A tryptophan stood out on the target surface, at a site built from loops and neighboring helices. The target was KdsC, the 3-deoxy-D-manno-octulosonate 8-phosphate phosphatase of Gammaproteobacteria, and the binder was a nanobody. All structures and binding effects were computed, and none was checked by experiment.

Target sequence: MGNIDSQIIKKANAVDLLIFDVDGVLTDGGIYISENGEESKRFFAQDGHGIKILQSINVEIAILSGRYSKSVEVRGKELGIKFIIQNSKDKYSDFKKNFMDKYKPENVCFVGDDIVDINLMKDAGLSITVPGANYNDVRKHADWITPRLGGFGAARDVCDLIYYAKKKNGPE

Starting nanobody: QVQLVESGGGLVQPGGRLRLSCAASGFISSITAMQWYRQSPGTERELVAAISAEDGPTDYGDSVKGRFTISRDNAKTTVYLEMNSLKPEDTATYYCSAGVFFFMYWGRGTQVTVSS

Co-folded model of the target and the binder:
Amino acid sequence: MGNIDSQIIKKANAVDLLIFDVDGVLTDGGIYISENGEESKRFFAQDGHGIKILQSINVEIAILSGRYSKSVEVRGKELGIKFIIQNSKDKYSDFKKNFMDKYKPENVCFVGDDIVDINLMKDAGLSITVPGANYNDVRKHADWITPRLGGFGAARDVCDLIYYAKKKNGPE
Amino acid sequence: QVQLVESGGGLVQPGGRLRLSCAASGFISSITAMQWYRQSPGTERELVAAISAEDGPTDYGDSVKGRFTISRDNAKTTVYLEMNSLKPEDTATYYCSAGVFFFMYWGRGTQVTVSS
């Protein structure tokens, strides 16, 4: 069967907040550090288009990263992302502090790829990872694994899934 | 619609090698990524290797890194898995999959058995 599970479509339909990890999700996980300690990252243009499409149908987009990079700030602002949270020491705590007054976990999609993401993945209504996730435990806590790799369309796959789910009156 | 047919499985001795093939047909121009997965009885299906369309990057499951290589032909209708230094724990049914947008299509699988 080449179809997506109807339970995944239901979860995607309920999403009001989509939270992305950066490294290994919006990027390929590459971190380019200069002699001066400046970081750069490579982002994928199609991911940005997917984010803008979801914003146009009132899905809030957020970034939640354990690292700091100015390039993430620049990219997020370019895309109109209001919530760019970096230097997170505990992503679940930062999720609760910044979002739970407005969003119920069942209306949250989180896309992560590493062990530090598991606690938030367990609580999010839709938890997604990418094919290159480092640990089987991350995959076991994901509802869905994107067809494309991080930095090469994984985030666009997520955006397209949510868009599809919200514009249909249910999949088959 | 995309159809996937795996071939190249079989019985091989430990330390041996095999080459798996997965031929895609149908609306193949829409394929964005292809993967190999495997499953042993009583276990969950696990990722073995992934390749992005358009000569993009590859990735591998931890247990096969350095031993297995995923590749595509120039026509991009067939994906391969070169399996070297095979171990008994590589024994599994190997499945090809393809992403079209966010949909996943699966082949029926081919058996690989690594045994003396």

Numbering ran sequentially along each chain, without an antibody scheme. Initially, the binder's CDR1 loop met target Pro147 and Arg148, CDR2 met target Leu149 and Phe152, and CDR3 reached that tryptophan, Trp144, and the target's N-terminus. Each variant was built on the running best, and only improvements were carried forward.

## Variant 1: position 102

Binder phenylalanine 102, which touched target Ile4, Trp144, Asp160, Leu161 and Tyr164, was changed to tryptophan. As modeled, this appeared to impair binding. Tryptophan kept these partners except Ile4, suggesting that its larger ring fitted the mostly hydrophobic pocket less well.

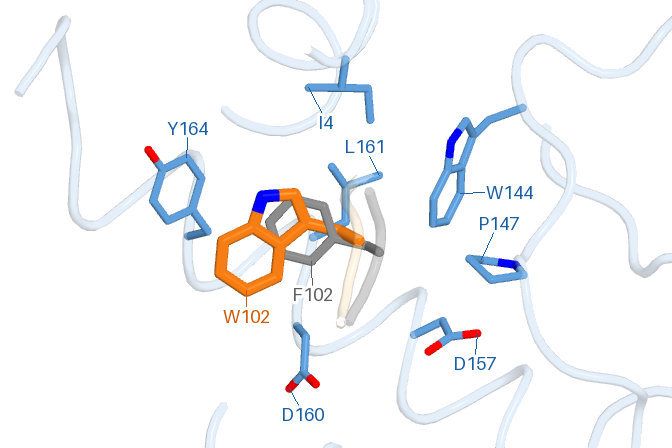
Phenylalanine 102 (gray, old) to tryptophan (orange, new), with target residues in blue, including Ile4, Trp144 and Tyr164. Here and below, any dashes link polar atoms that lie close in one sampled model; some don't hold up in repeat predictions, and the text doesn't count them.

## Variant 2: positions 102 and 105

Phenylalanine 102 to tyrosine, in the same pocket, was combined with tyrosine 105 to serine, whose old ring lay against target Gly2. The mutations compromised predicted affinity. Binder Tyr102 kept the pocket contacts, while Ser105 only grazed the target glycine. Either burying a hydroxyl or losing a ring could have been responsible.

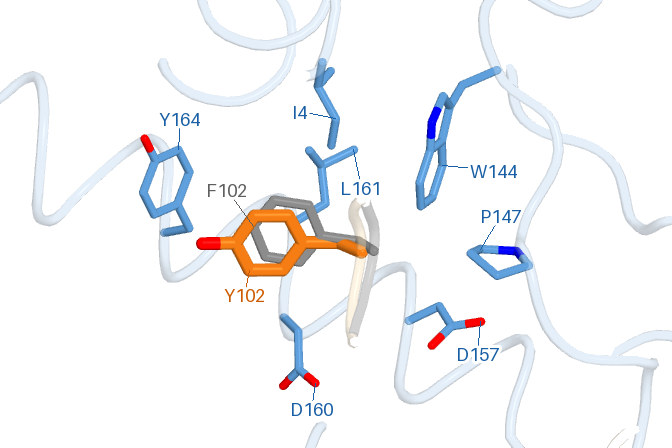
Phenylalanine 102 to tyrosine, among target Ile4, Trp144, Leu161 and Tyr164.

## Variant 3: position 28

Isoleucine 28 to threonine altered a CDR1 residue with no lasting target contact. Once it was introduced, the modeled interaction persisted essentially unaltered. Threonine found no partner either, which probably explained the indifference, and isoleucine stayed.

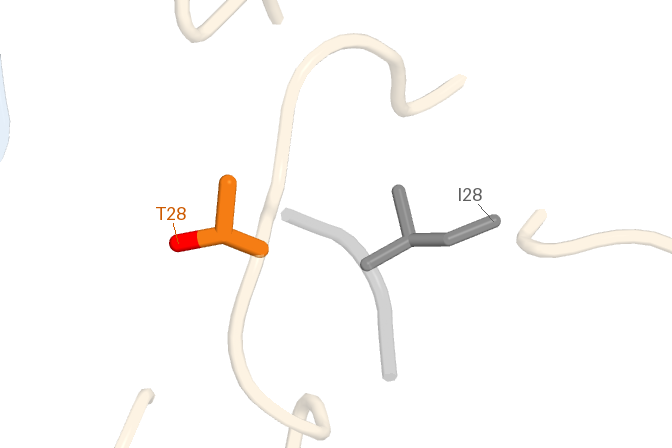
Isoleucine 28 to threonine, with the old binder overlaid on the new pose and no target residue nearby.

## Variant 4: position 104

Binder methionine 104, resting on target Pro147, was changed to histidine. With this mutation, the predicted association seemed to hold. Histidine kept that contact and hydrogen-bonded to the backbone of target Ile145, perhaps only repaying the cost of stripping water from a polar ring. Methionine was retained.

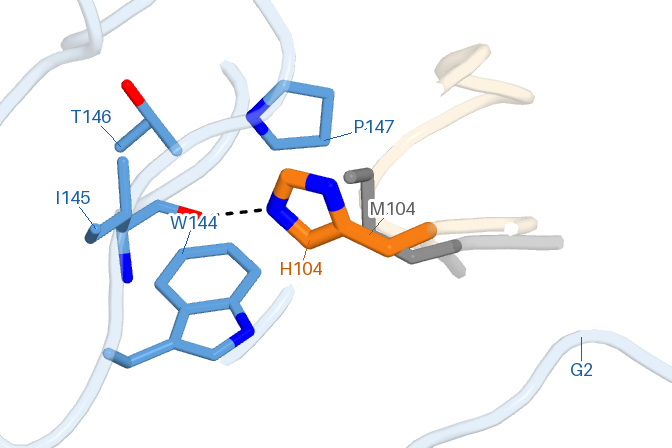
Methionine 104 to histidine, beside target Ile145 and Pro147.

## Variant 5: position 101

Phenylalanine 101 to serine removed a CDR3 ring that merely brushed target Pro147 and Asp157. Predicted binding afterward was improved, making this the running best. Serine hydrogen-bonded to target Asp160, and binder Met104 gained a backbone-to-backbone hydrogen bond with target Asn3. A small hydroxyl donor probably suited this acidic spot better than a bulky hydrophobe.

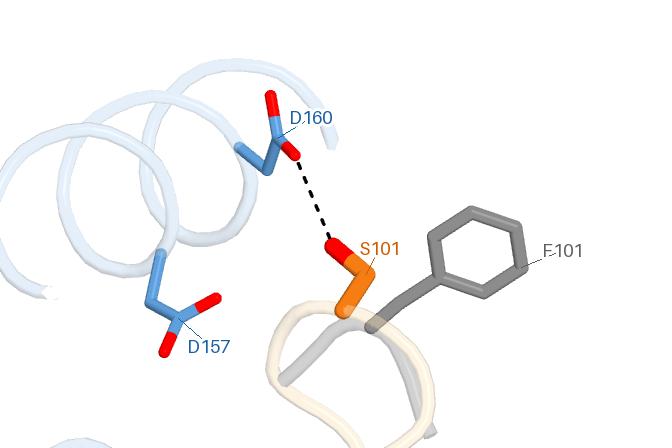
Phenylalanine 101 to serine, beside target Asp157 and Asp160.

## Variant 6: positions 33 and 57

Alanine 33 to glycine and proline 57 to valine changed residues touching target Arg148 and Phe152, respectively. Modeled together, they appeared to impair binding. Valine still met Phe152, but glycine had no stable contact. The missing methyl group was a plausible cause, though neither mutation was tested alone.

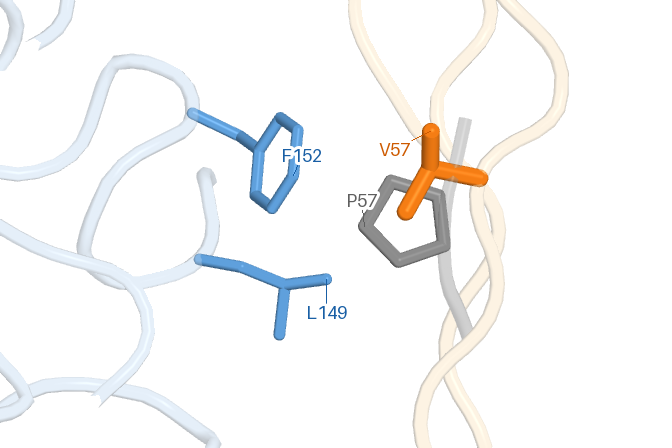
Proline 57 to valine, near target Leu149 and Phe152.

## Variant 7: positions 59 and 99

Aspartate 59 to histidine came with glycine 99 to lysine. In the running best, the aspartate skimmed target Pro131, Gly132 and Leu149, and the glycine skimmed target Pro147. The mutations severely compromised predicted affinity. The binder could not be placed reliably, so contacts offered no explanation and neither change could be singled out.

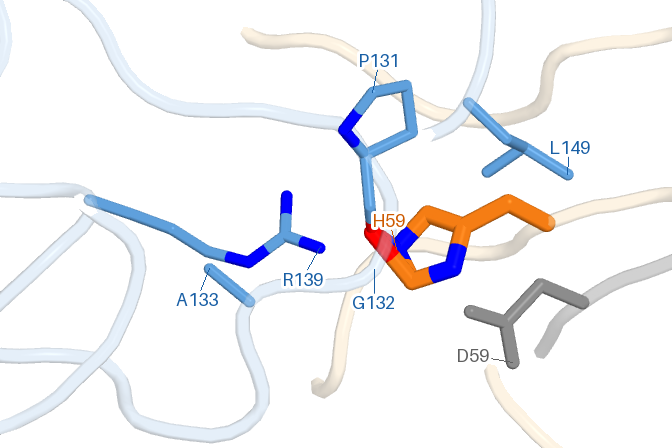
Aspartate 59 to histidine, near target Pro131, Gly132 and Leu149.

## Variant 8: positions 35 and 50

Glutamine 35 to tryptophan was paired with alanine 50 to tyrosine. The glutamine had hydrogen-bonded to the backbone of target Pro147, while the alanine lightly touched target Pro131 and Leu149. Once both were introduced, the modeled interaction weakened greatly. Tryptophan leaned on Pro147 without the hydrogen bond, tyrosine met Leu149, and binder Ala33 lost target Arg148. The added bulk may have wedged the surfaces apart.

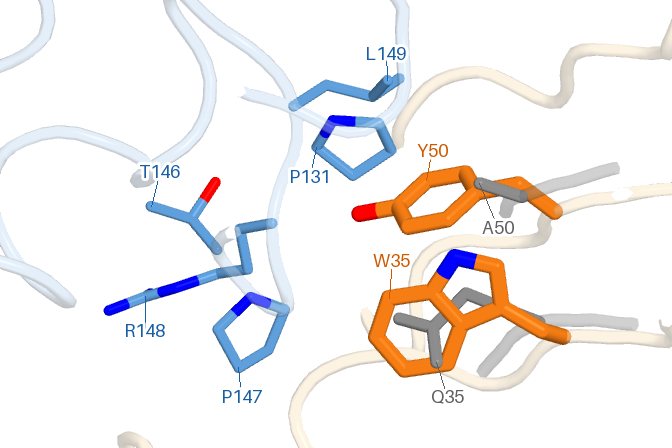
Glutamine 35 to tryptophan and alanine 50 to tyrosine, facing target Pro147, Arg148 and Leu149.

## Variant 9: position 103

Binder phenylalanine 103, which contacted target Gly2, Ile4 and Tyr164, was changed to leucine. With leucine, the predicted association seemed to improve, and the mutation was kept. The side chain settled against target Asn3 and Ile4, where a branched aliphatic shape probably fitted better than a flat ring.

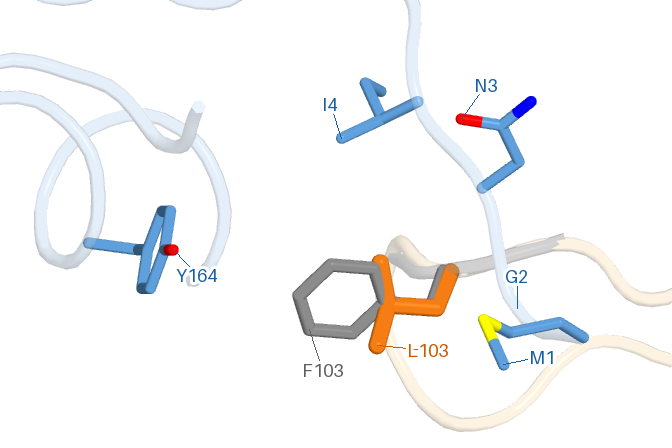
Phenylalanine 103 to leucine, with target Gly2, Asn3, Ile4 and Tyr164.

## Variant 10: position 102

Phenylalanine 102 to serine replaced the ring lying among target Ile4, Trp144, Asp160, Leu161 and Tyr164. Predicted binding afterward was sharply reduced. No dependable bound arrangement emerged, presumably because a small polar residue could not fill the pocket.

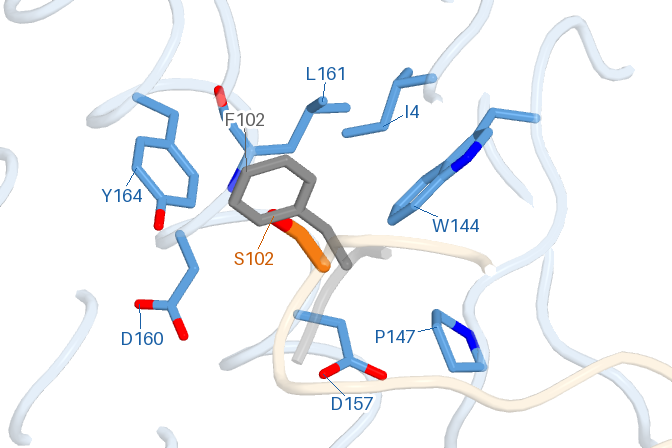
Phenylalanine 102 to serine, among target Ile4, Trp144, Leu161 and Tyr164.

## Variant 11: position 55

Aspartate 55 to glutamate lengthened a CDR2 side chain that had no consistent target partner. As modeled, it appeared to leave binding unaffected. Glutamate likewise seemed out of reach of the target, and the running best kept aspartate.

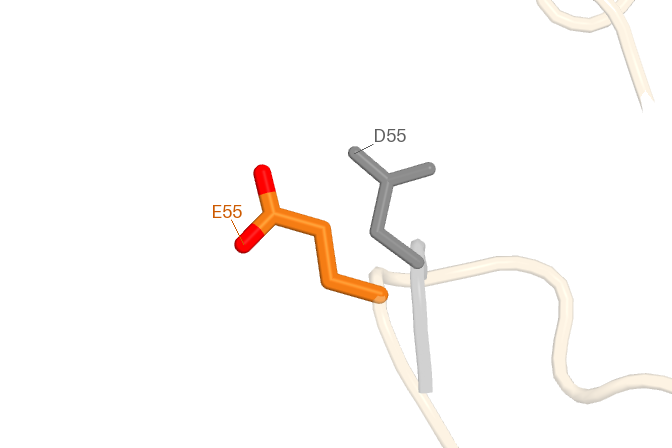
Aspartate 55 to glutamate, with no target residue close enough to draw.

## Variant 12: position 103

Binder leucine 103, lying against target Asn3 and Ile4, was changed to tyrosine. The mutation compromised predicted affinity. Tyrosine kept both partners and added target Gly2, so lost contacts were not the explanation. As with phenylalanine, an aromatic shape seemed less suitable here.

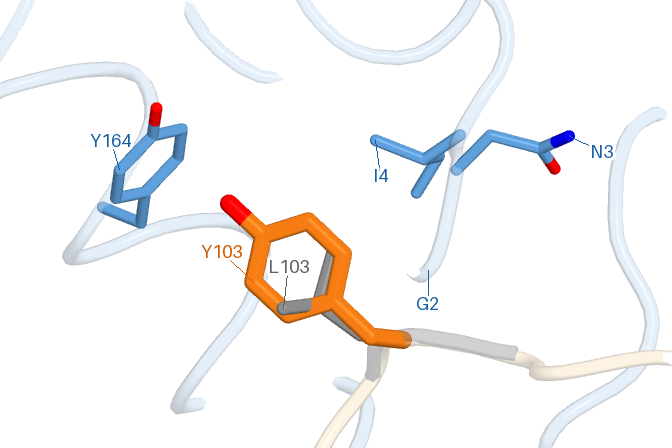
Leucine 103 to tyrosine, beside target Gly2, Asn3 and Ile4.

## Variant 13: position 35

Glutamine 35 to tyrosine replaced the amide bonded to the backbone of target Pro147. Once tyrosine was introduced, the computed interaction weakened greatly. It pressed on Pro147 and hydrogen-bonded to the target backbone there and at Arg148, yet binder Ala33 again lost Arg148. That loss accompanied both large rings tried here, suggesting that bulk disturbed the seating of CDR1.

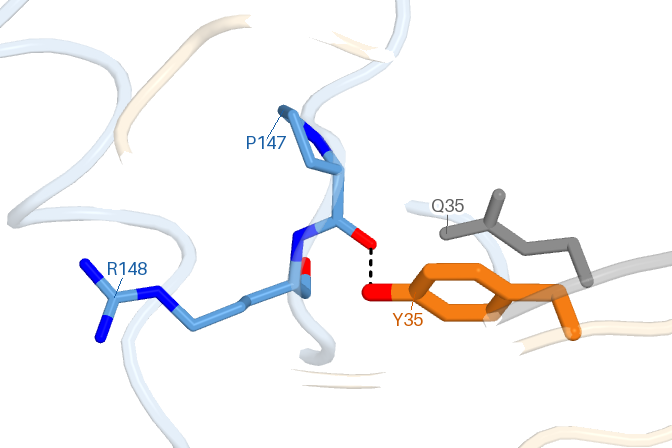
Glutamine 35 to tyrosine, beside target Pro147 and Arg148.

## Variant 14: positions 55 and 57

Aspartate 55 to glutamate was combined with proline 57 to alanine. The aspartate had lacked a partner, while the proline touched target Phe152. With both mutations, the predicted association seemed to improve, and both were kept. Alanine maintained the contact, and glutamate now lay against target Phe44 and Phe152. Since glutamate alone had made no difference, replacing the rigid proline may have let the loop bring it within reach.

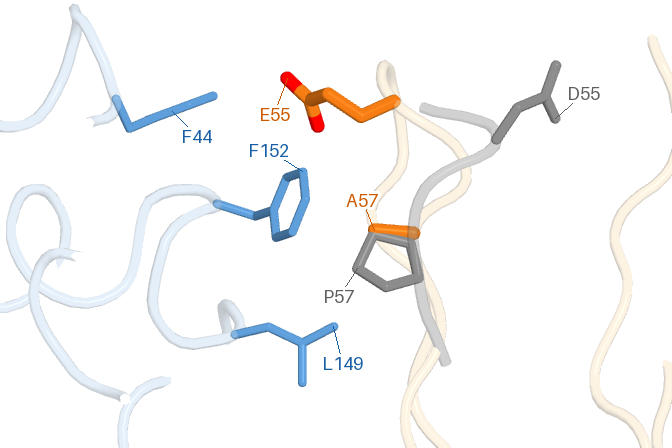
Proline 57 to alanine and aspartate 55 to glutamate, with target Phe44, Leu149 and Phe152.

## Variant 15: position 55

Binder glutamate 55, resting on target Phe44 and Phe152, was changed to arginine. Predicted binding after this charge reversal was reduced. Arginine lost both contacts and sat near target Arg42, where the positive charges probably repelled each other.

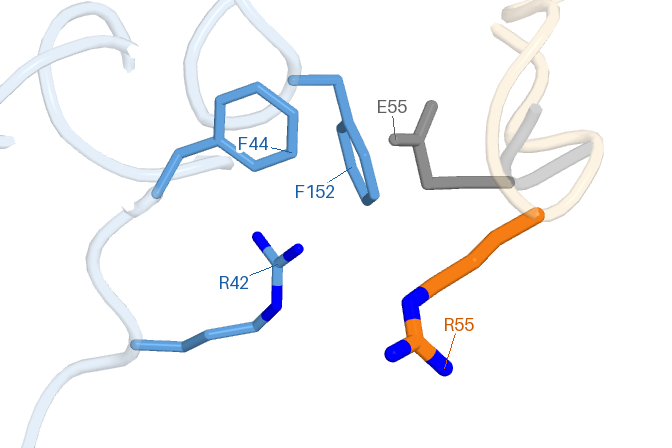
Glutamate 55 to arginine, near target Arg42, Phe44 and Phe152.

## Variant 16: position 102

Phenylalanine 102 to lysine changed the occupant of the pocket around target Trp144 and Leu161. As modeled, it appeared to impair binding severely, and the binder's placement became uncertain. Despite nearby target Asp160, a flexible charged chain was probably a poor substitute for the ring.

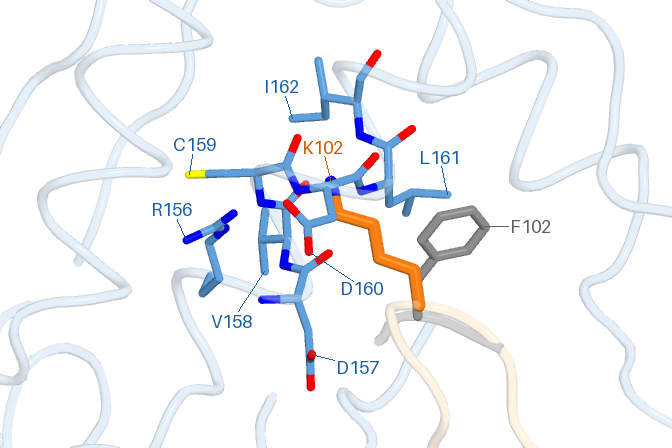
Phenylalanine 102 to lysine, overlaid on the earlier design's pose, near target Asp157, Asp160 and Leu161.

## Variant 17: position 103

Leucine 103 to glycine removed the side chain touching target Asn3 and Ile4. The mutation greatly compromised predicted affinity, leaving no trustworthy model of the complex. Lost hydrophobic contact and a floppier CDR3 were both plausible causes.

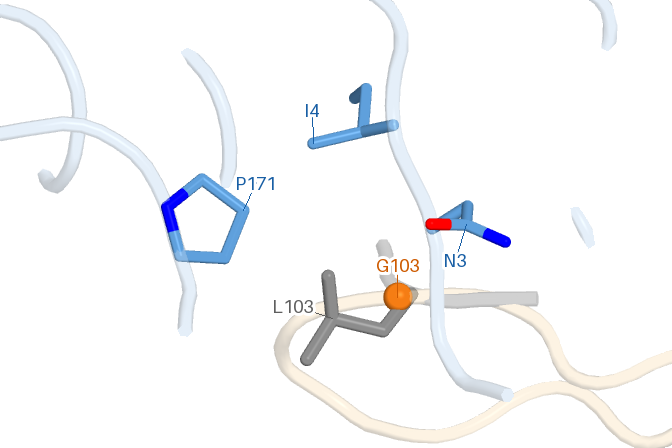
Leucine 103 to glycine, overlaid on the earlier design's pose, near target Asn3 and Ile4.

## Variant 18: position 55

Glutamate 55 to isoleucine replaced the side chain spanning target Phe44 and Phe152. Once it was introduced, the modeled interaction weakened. Isoleucine kept only Phe152, although binder Glu54 gained a hydrogen bond to target Gln46. Glutamate's reach, and perhaps its negative charge near target Arg42, seemed to matter more than hydrophobicity.

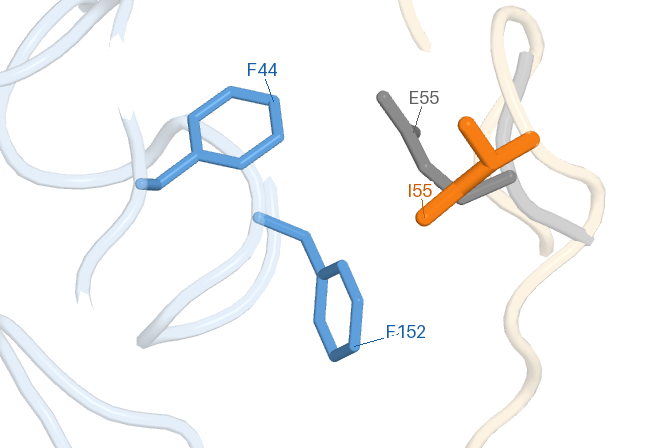
Glutamate 55 to isoleucine, beside target Phe44 and Phe152.

## The resulting design

The overall best was variant 14: QVQLVESGGGLVQPGGRLRLSCAASGFISSITAMQWYRQSPGTERELVAAISAEEGATDYGDSVKGRFTISRDNAKTTVYLEMNSLKPEDTATYYCSAGVSFLMYWGRGTQVTVSS

It carried aspartate 55 to glutamate, proline 57 to alanine, phenylalanine 101 to serine and phenylalanine 103 to leucine. Its interface was modeled with confidence, and its predicted binding was far better than at the start.

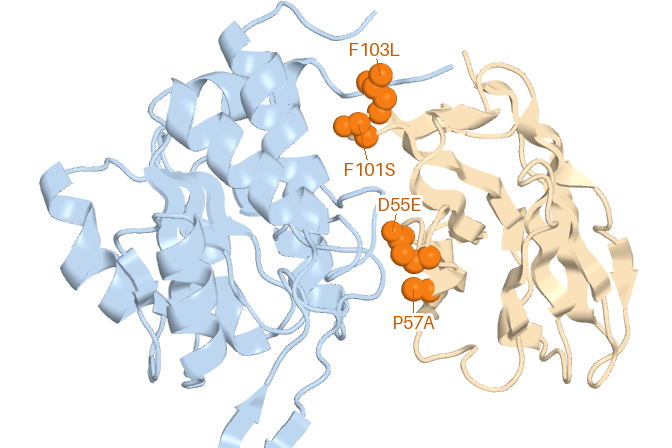
The final complex, with the target pale blue, the binder pale orange and the changed side chains as orange spheres.

In the binder's CDR3, the predictions favored phenylalanine at 102, filling the pocket around target Trp144. They preferred a small hydrogen-bond donor at 101, facing target Asp160, and a medium aliphatic side chain at 103, against target Asn3 and Ile4. In CDR1 they favored glutamine at 35, bonded to the backbone of target Pro147, with binder Ala33 seated on target Arg148. In CDR2 they favored glutamate at 55 together with alanine at 57, over target Phe44 and Phe152.

They disfavored small polar or charged residues at 102 and, less strongly, larger rings there. They also argued against bulky aromatics at 35, glycine or aromatics at 103, and arginine or isoleucine at 55. Across this site, an extra hydrogen bond or contact was not by itself enough to improve predicted binding.